Side-chain swaps in a nanobody against an ant Gp-9-like protein

A phenylalanine on a helix near the N terminus marked the binding site on the target, pheromone-binding protein Gp-9-like isoform X1 from Wasmannia auropunctata. The binder was a 125-residue nanobody. All structures and outcomes here were computational predictions, untested by experiment.

Target sequence: MSKTDVQICFNKTNVNLTDLMMMDQLVNDEVQTASINNSALKVSCLFACLLQKKGLMVGTNINVERMKEEMDNKSHLNTKDIAVRNNILDICIDRVKSKTNECDVILKLVLCVIAETKRYHKSIIR

Starting nanobody: QVQLVESGGGVVQPGRSLRLSCAASGSDVYILIMGWYRQAPGKQRELVASIITHNGRTNYADSVKGRFTISRDNSKNTMYLQMNSLKPEDTAVYYCYAYVVNLRYVGPGLIGSYWGQGTQVTVSS

The predicted pose of the binder on its target:
Amino acid sequence: MSKTDVQICFNKTNVNLTDLMMMDQLVNDEVQTASINNSALKVSCLFACLLQKKGLMVGTNINVERMKEEMDNKSHLNTKDIAVRNNILDICIDRVKSKTNECDVILKLVLCVIAETKRYHKSIIR
Amino acid sequence: QVQLVESGGGVVQPGRSLRLSCAASGSDVYILIMGWYRQAPGKQRELVASIITHNGRTNYADSVKGRFTISRDNSKNTMYLQMNSLKPEDTAVYYCYAYVVNLRYVGPGLIGSYWGQGTQVTVSS
């Protein structure tokens, strides 16, 4: 992905500092529905644009197997943690299928991954 | 993987100037926004200034407008904060921050926020 691709996506979505800070707060706080956070939707549009520039997303469809492969090349995770991550991605991709809005698909995917990751960590603490 | 290193802090008398630097290091990244936060003893962290890298648009806290100037060297991953007409109330630890896109990685950390360790600025008689 080129610097020019990032500039195009950043300009197109008009994401600002407040939007990024609010998305960080959402990720670190209790999960909320997409309908109450316009900043999270704008940041999700930025994510969708970046994935499309990488060819990992076409319309609302995400190539999850290519995503897993690209994540594995940079991962410091062991084999079991990679399998958990991949299972969470499979679950969440299946839940967020939408044919109409790529921004909403990404927002719901992020929220699902956060929720499933928290559930997993709860299960291993016991 | 991005590292931010601040420098240029120190002790100065009121009315004097300081220039803070923030050197960003990391490969295969695009920096979306850079900026400065400060935290004075017993106070909440405060946004001081920010710059959007692709259009150069700046934002400043009201308390520093006209006195502080944020700038960035596009050929270097270095950001500066020129602080003029310093006042005792500017005394704080100043933190560099950045939001970046990873150009090669997808998944967690495609867009990430990074913070420096901070540099002390003290303005006293």

Numbering ran sequentially along each chain, without an antibody scheme. The nanobody's CDR1 and CDR2 loops gathered around that phenylalanine, target F10, while CDR3 reached across target L17, F47 and L50 to M71 and K74. Each candidate carried swaps in the working design, the best nanobody up to that point.

1. I33R+L103T+Y105W+L110N. Binder I33 had touched target F10 and L17, L103 target K3, Y105 target M71 and K74, and L110 target F47 and L50. The predicted verdict was strongly destabilizing for binding. No reliable pose emerged. Placing charged and polar groups against two hydrophobic patches was a plausible cause, though no swap could be singled out.

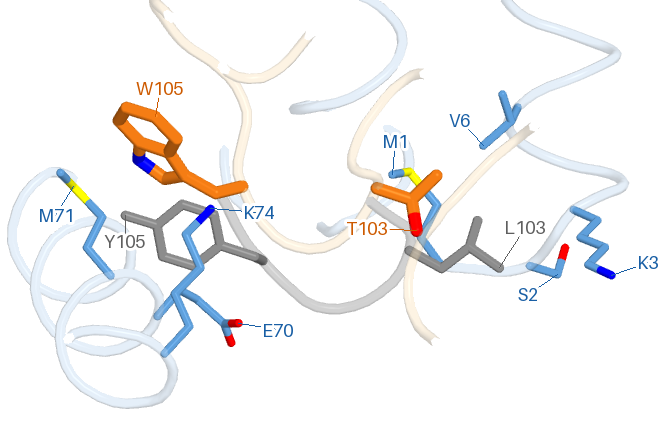
Y105W and L103T near target K3, M71 and K74, with old side chains gray, new ones orange and target residues blue. In every panel, a dashed line is a polar contact in that particular model; the description keeps to bonds found in a majority of the models.

2. L32F+H54D+R104Q+I111V. Binder L32 and H54 had rested on target F10, with the histidine hydrogen-bonded to target N11. R104 had grazed target K54 and E70, and I111 had covered target L46, F47 and L50. According to the model, the swaps sharply decreased binding. The complex could not be placed with confidence; a shorter side chain at 111 may have contributed by covering less nonpolar surface.

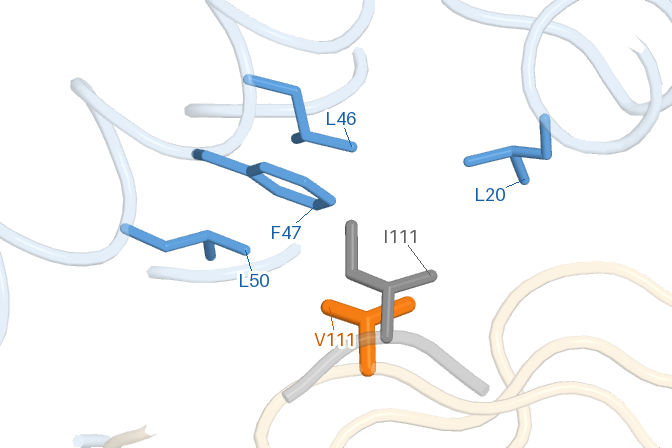
I111V beside target L46, F47 and L50.

3. R104V+Y105I. In CDR3, R104 had brushed target K54 and E70, and Y105 had lain on target M71 and K74. This candidate was expected to bind far more weakly than the working design. V104 met target E70 and M71, while I105 kept only M71. Binder Y30 lost its hydrogen bond to target Q7, and V106 left target L51. Adjacent beta-branched residues may have distorted the loop.

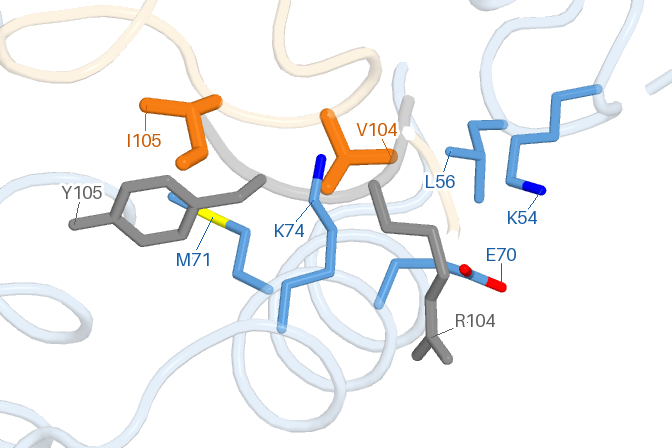
R104V and Y105I near target E70, M71 and K74, with the old binder overlaid on the new pose.

4. V29S+H54L. V29 in CDR1 had scarcely reached target K3, while H54 in CDR2 had touched target F10 and hydrogen-bonded to N11. The computed verdict was a large loss of binding. No dependable pose was found. Leucine cannot hydrogen-bond through its side chain, which may have mattered beside an asparagine, but V29S could also have contributed.

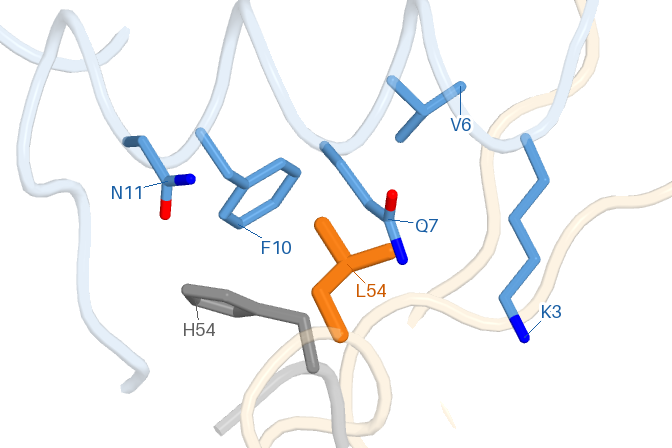
H54L beside target Q7, F10 and N11.

5. Y99I+Y105F. Binder Y99 had lain across target L17, L20 and M21 and hydrogen-bonded to D24; Y105 had touched target M71 and K74. In the model, binding fell steeply. I99 retained only target L17 and L20, F105 only target K74, and other CDR3 contacts with target L50, L51 and M71 disappeared. Isoleucine probably lacked the reach and hydroxyl needed to span a greasy patch ending in a carboxylate.

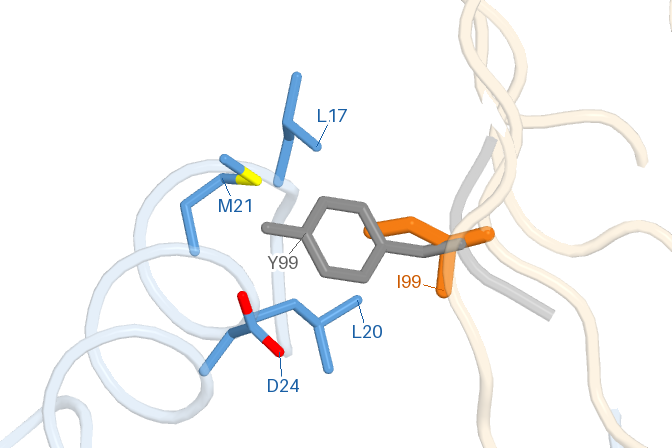
Y99I against target L17, L20, M21 and D24.

6. L32V+Y99N+R104L+Y105F. Binder L32 had touched target F10, Y99 the target patch from L17 to D24, and R104 and Y105 the edge around target E70 and K74. Much weaker binding was expected. The pose was too uncertain to read, but smaller residues at 32 and 99 plausibly gave up hydrophobic packing.

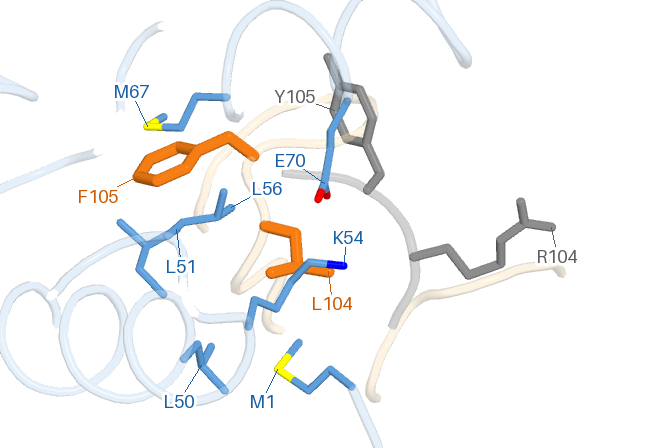
Y105F and R104L, overlaid on the earlier pose, near target K54, L56 and E70.

7. V29S+V106K. Binder V29 had skimmed target K3, and V106 had sat among target L51, K54, L56 and E70. The pair was predicted to be severely destabilizing for binding. No trustworthy pose resulted. Lysine's charge may have been poorly accommodated beside the leucines, although V29S, shared with candidate 4, remained a suspect.

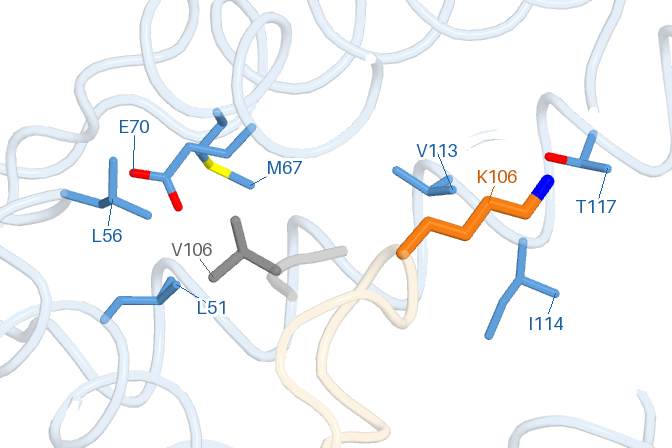
V106K, overlaid on the earlier pose, among target L51, L56, M67 and E70.

8. Y30F+L103V. Y30 in CDR1 had covered target K3, V6 and Q7, hydrogen-bonding to the last, and L103 had also leaned on target K3. According to the model, these conservative swaps greatly reduced binding. New contacts could not be assigned. Removing a hydroxyl and shortening the leucine may together have loosened the hold on the target's first helix.

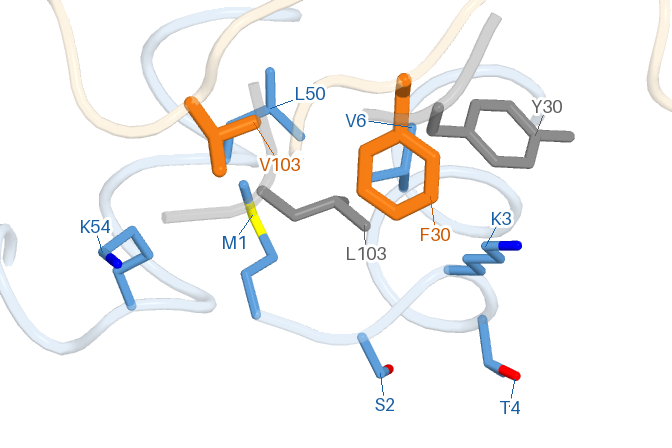
Y30F and L103V, overlaid on the earlier pose, near target K3 and V6.

9. L32R+V106L. Binder L32 had pressed against target F10, and V106 against target L51, K54, L56 and E70. The candidate was expected to bind far less tightly, and it had no convincing pose. Burying a charge beside F10 offered one explanation, inseparable here from the extra bulk at 106.

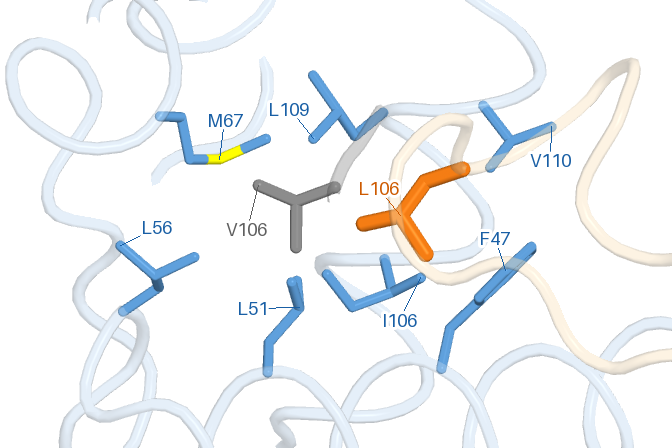
V106L, overlaid on the earlier pose, near target F47, L51, L56 and M67.

10. V106Y+L110M. Binder V106 had contacted target L51, K54, L56 and E70, and L110 target F47 and L50. The predicted verdict was roughly neutral for binding, so the starting nanobody remained the working design. Y106 traded target L51 for M1, and M110 kept the leucine's partners. Binder L103 gained a backbone-to-backbone hydrogen bond with target M1, and Y105 reached target E70. Flexible, nonpolar methionine apparently stood in for leucine.

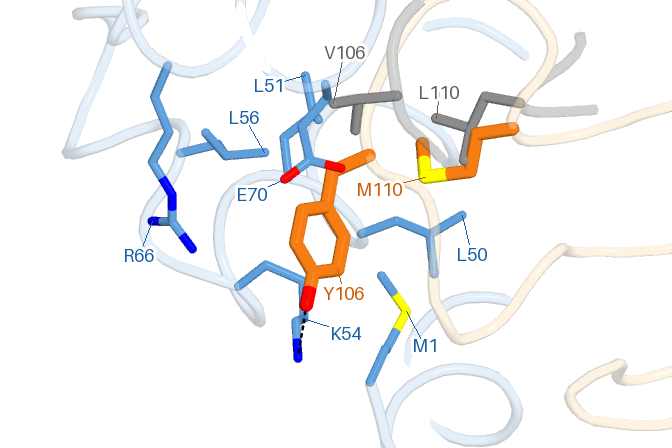
V106Y and L110M near target M1, L50, K54, L56 and E70.

11. I33W+I111W. Binder I33 had fitted against target F10 and L17, and I111 against target L46, F47 and L50. Modelled binding dropped sharply, with no credible pose. Both sites were hydrophobic, so the likelier problem was size: one or both indole rings may have held the surfaces apart.

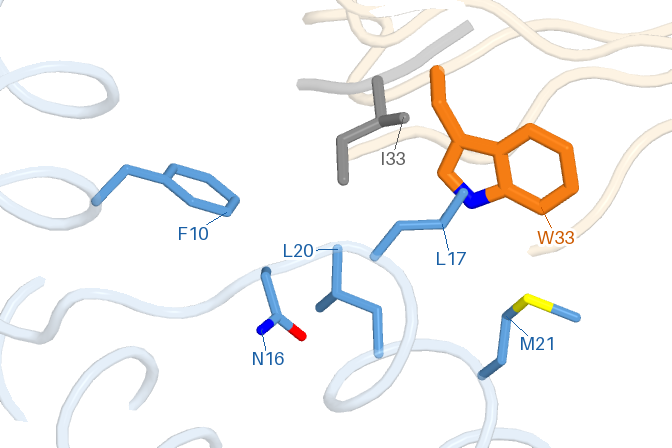
I33W beside target F10, N16 and L17.

12. I33Y+Y97R+L110R+I111Y. Binder I33 and Y97 had shared target L17, with I33 also on target F10, while L110 and I111 had shared target F47 and L50. Far weaker binding was expected. The model settled on no reliable arrangement. Arginines on nonpolar surface would be costly to strip of water, and the tyrosines may have added crowding.

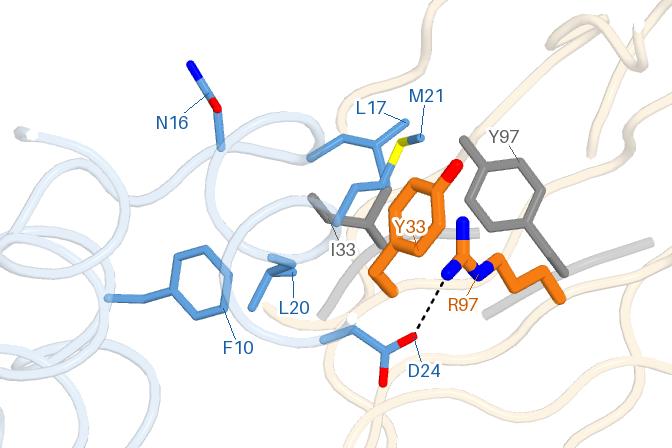
I33Y and Y97R near target F10, L17 and M21.

13. V29F+I52V+H54Q+V106P. Binder V29 had grazed target K3, I52 and H54 had touched target F10, H54 had hydrogen-bonded to target N11, and V106 had met target L51, K54, L56 and E70. The computed verdict was stabilizing for binding, and this became the working design. F29 and V52 kept the old contacts, Q54 moved to target Q7, and P106 lay on target L56, E70 and M71. Binder L110 gained target L51, while P108 left target M71. Proline may have stiffened CDR3 in a useful shape, but its share was not isolated.

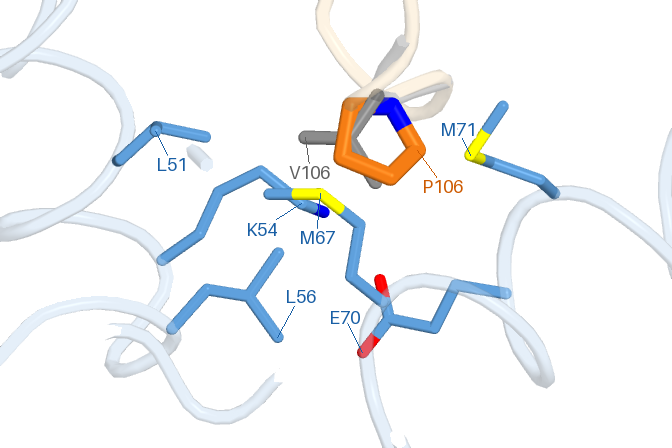
V106P near target L56, E70 and M71.

14. R104D+Y105D. In the working design, R104 had made a backbone hydrogen bond to target K54 and lain against the like charge of target K74; Y105 had touched target M71 and K74. According to the model, the pair increased binding, and both swaps were carried forward. D104 and D105 made backbone hydrogen bonds to target K74 and K54, respectively. Binder I33 gained target N16 and P108 regained target M71, while Y30 lost its bond to target Q7 and P106 left target L56. Replacing repulsion with negative charge near the lysines probably outweighed the lost aromatic packing.

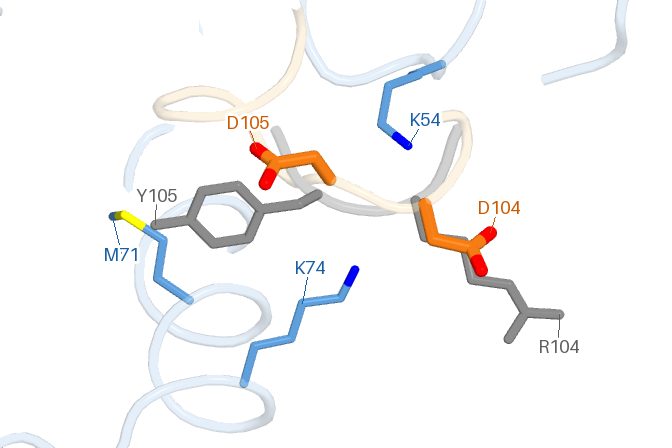
R104D and Y105D near target K54, M71 and K74.

15. L32F+S50D. Binder L32 had rested on target F10, and S50 in CDR2 had only just reached target L17. The candidate was expected to bind more weakly and was set aside. F32 touched target F10 and L20, D50 stayed marginal, and D104 formed a salt bridge with target K74. However, I33 lost target L20 and V52 lost target F10. The larger ring may have displaced its neighbours, or the carboxylate may have suited the nonpolar surroundings poorly.

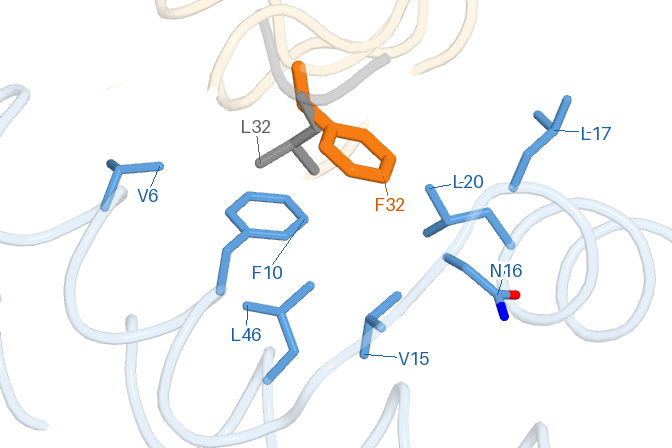
L32F among target F10, L17 and L20.

16. M34N+G112A. Neither M34 in CDR1 nor G112 in CDR3 had made a lasting contact with the target. The predicted verdict was stabilizing for binding, and both swaps joined the working design. The new residues had no steady contacts either, yet Y30 recovered its hydrogen bond to target Q7 and I33 settled against target F10. Direct contacts did not explain the gain; an indirect effect on loop shape was possible.

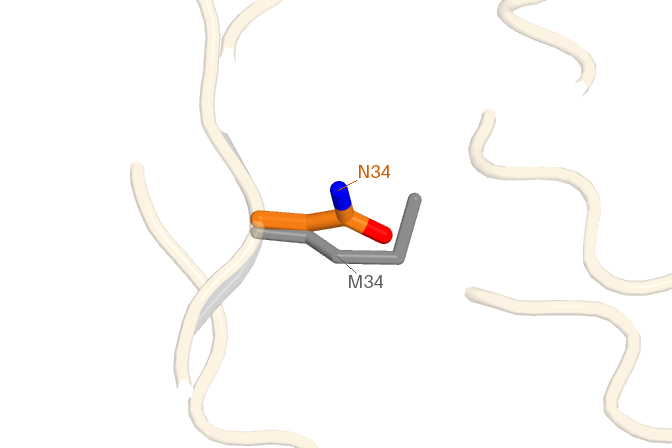
M34N, with no target residue close enough to be drawn.

17. V52W+S113Q. Binder V52 had touched target F10, and S113 had hydrogen-bonded to target D24. In the model, binding decreased, and the working design was kept. W52 reached target F10 and N16, but binder I33 lost both. Q113 merely grazed target D24, and Y30 lost its bond to target Q7. Tryptophan probably competed with I33 for space, while glutamine seemed too long to reproduce serine's bond.

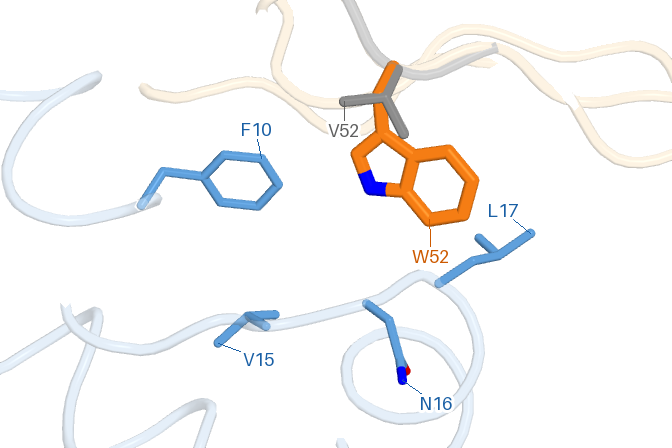
V52W beside target F10, N16 and L17.

The best design overall was candidate 16, carrying V29F+M34N+I52V+H54Q+R104D+Y105D+V106P+G112A. It was predicted to bind far better than the starting nanobody, with a confidently modelled interface.

Final nanobody: QVQLVESGGGVVQPGRSLRLSCAASGSDFYILINGWYRQAPGKQRELVASIVTQNGRTNYADSVKGRFTISRDNSKNTMYLQMNSLKPEDTAVYYCYAYVVNLDDPGPGLIASYWGQGTQVTVSS

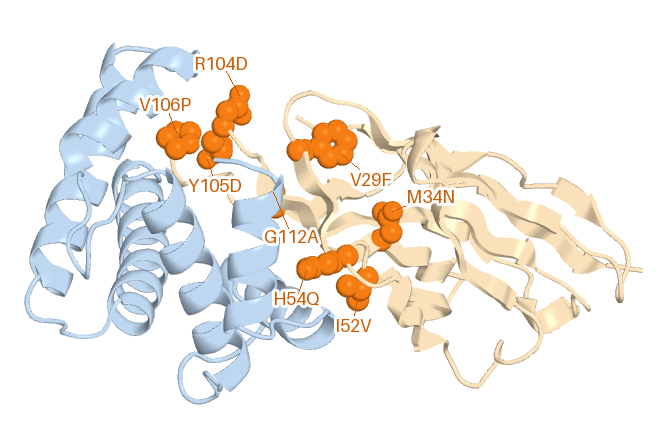
The final complex, with the target pale blue, the binder pale orange and side chains that differ from the start as orange spheres.

The predictions favored medium-sized aliphatic side chains at the core: binder L32, I33 and V52 around target F10, V101 on target V6 and L50, and L110 and I111 on the target helix bearing F47 and L50. Methionine appeared tolerable at 110. Every candidate that put an aromatic ring or a charge at 32, 33, 52, 110 or 111 fared worse, although swaps always came in groups, so individual preferences remained inferences.

Around that core, the favored design combined packing with hydrogen bonds: binder Y30 to target Q7, Q54 to target N11, and Y99 and S113 to target D24, with Y97 and Y99 covering target L17. Near target K54 and K74, the predictions preferred aspartates at binder 104 and 105, followed by proline, and they also favored the noncontacting pair N34 and A112. They argued against trimming the tyrosines at 30 and 99, placing a hydrophobic pair at 104 and 105, and adding bulk that won new contacts at a neighbour's expense.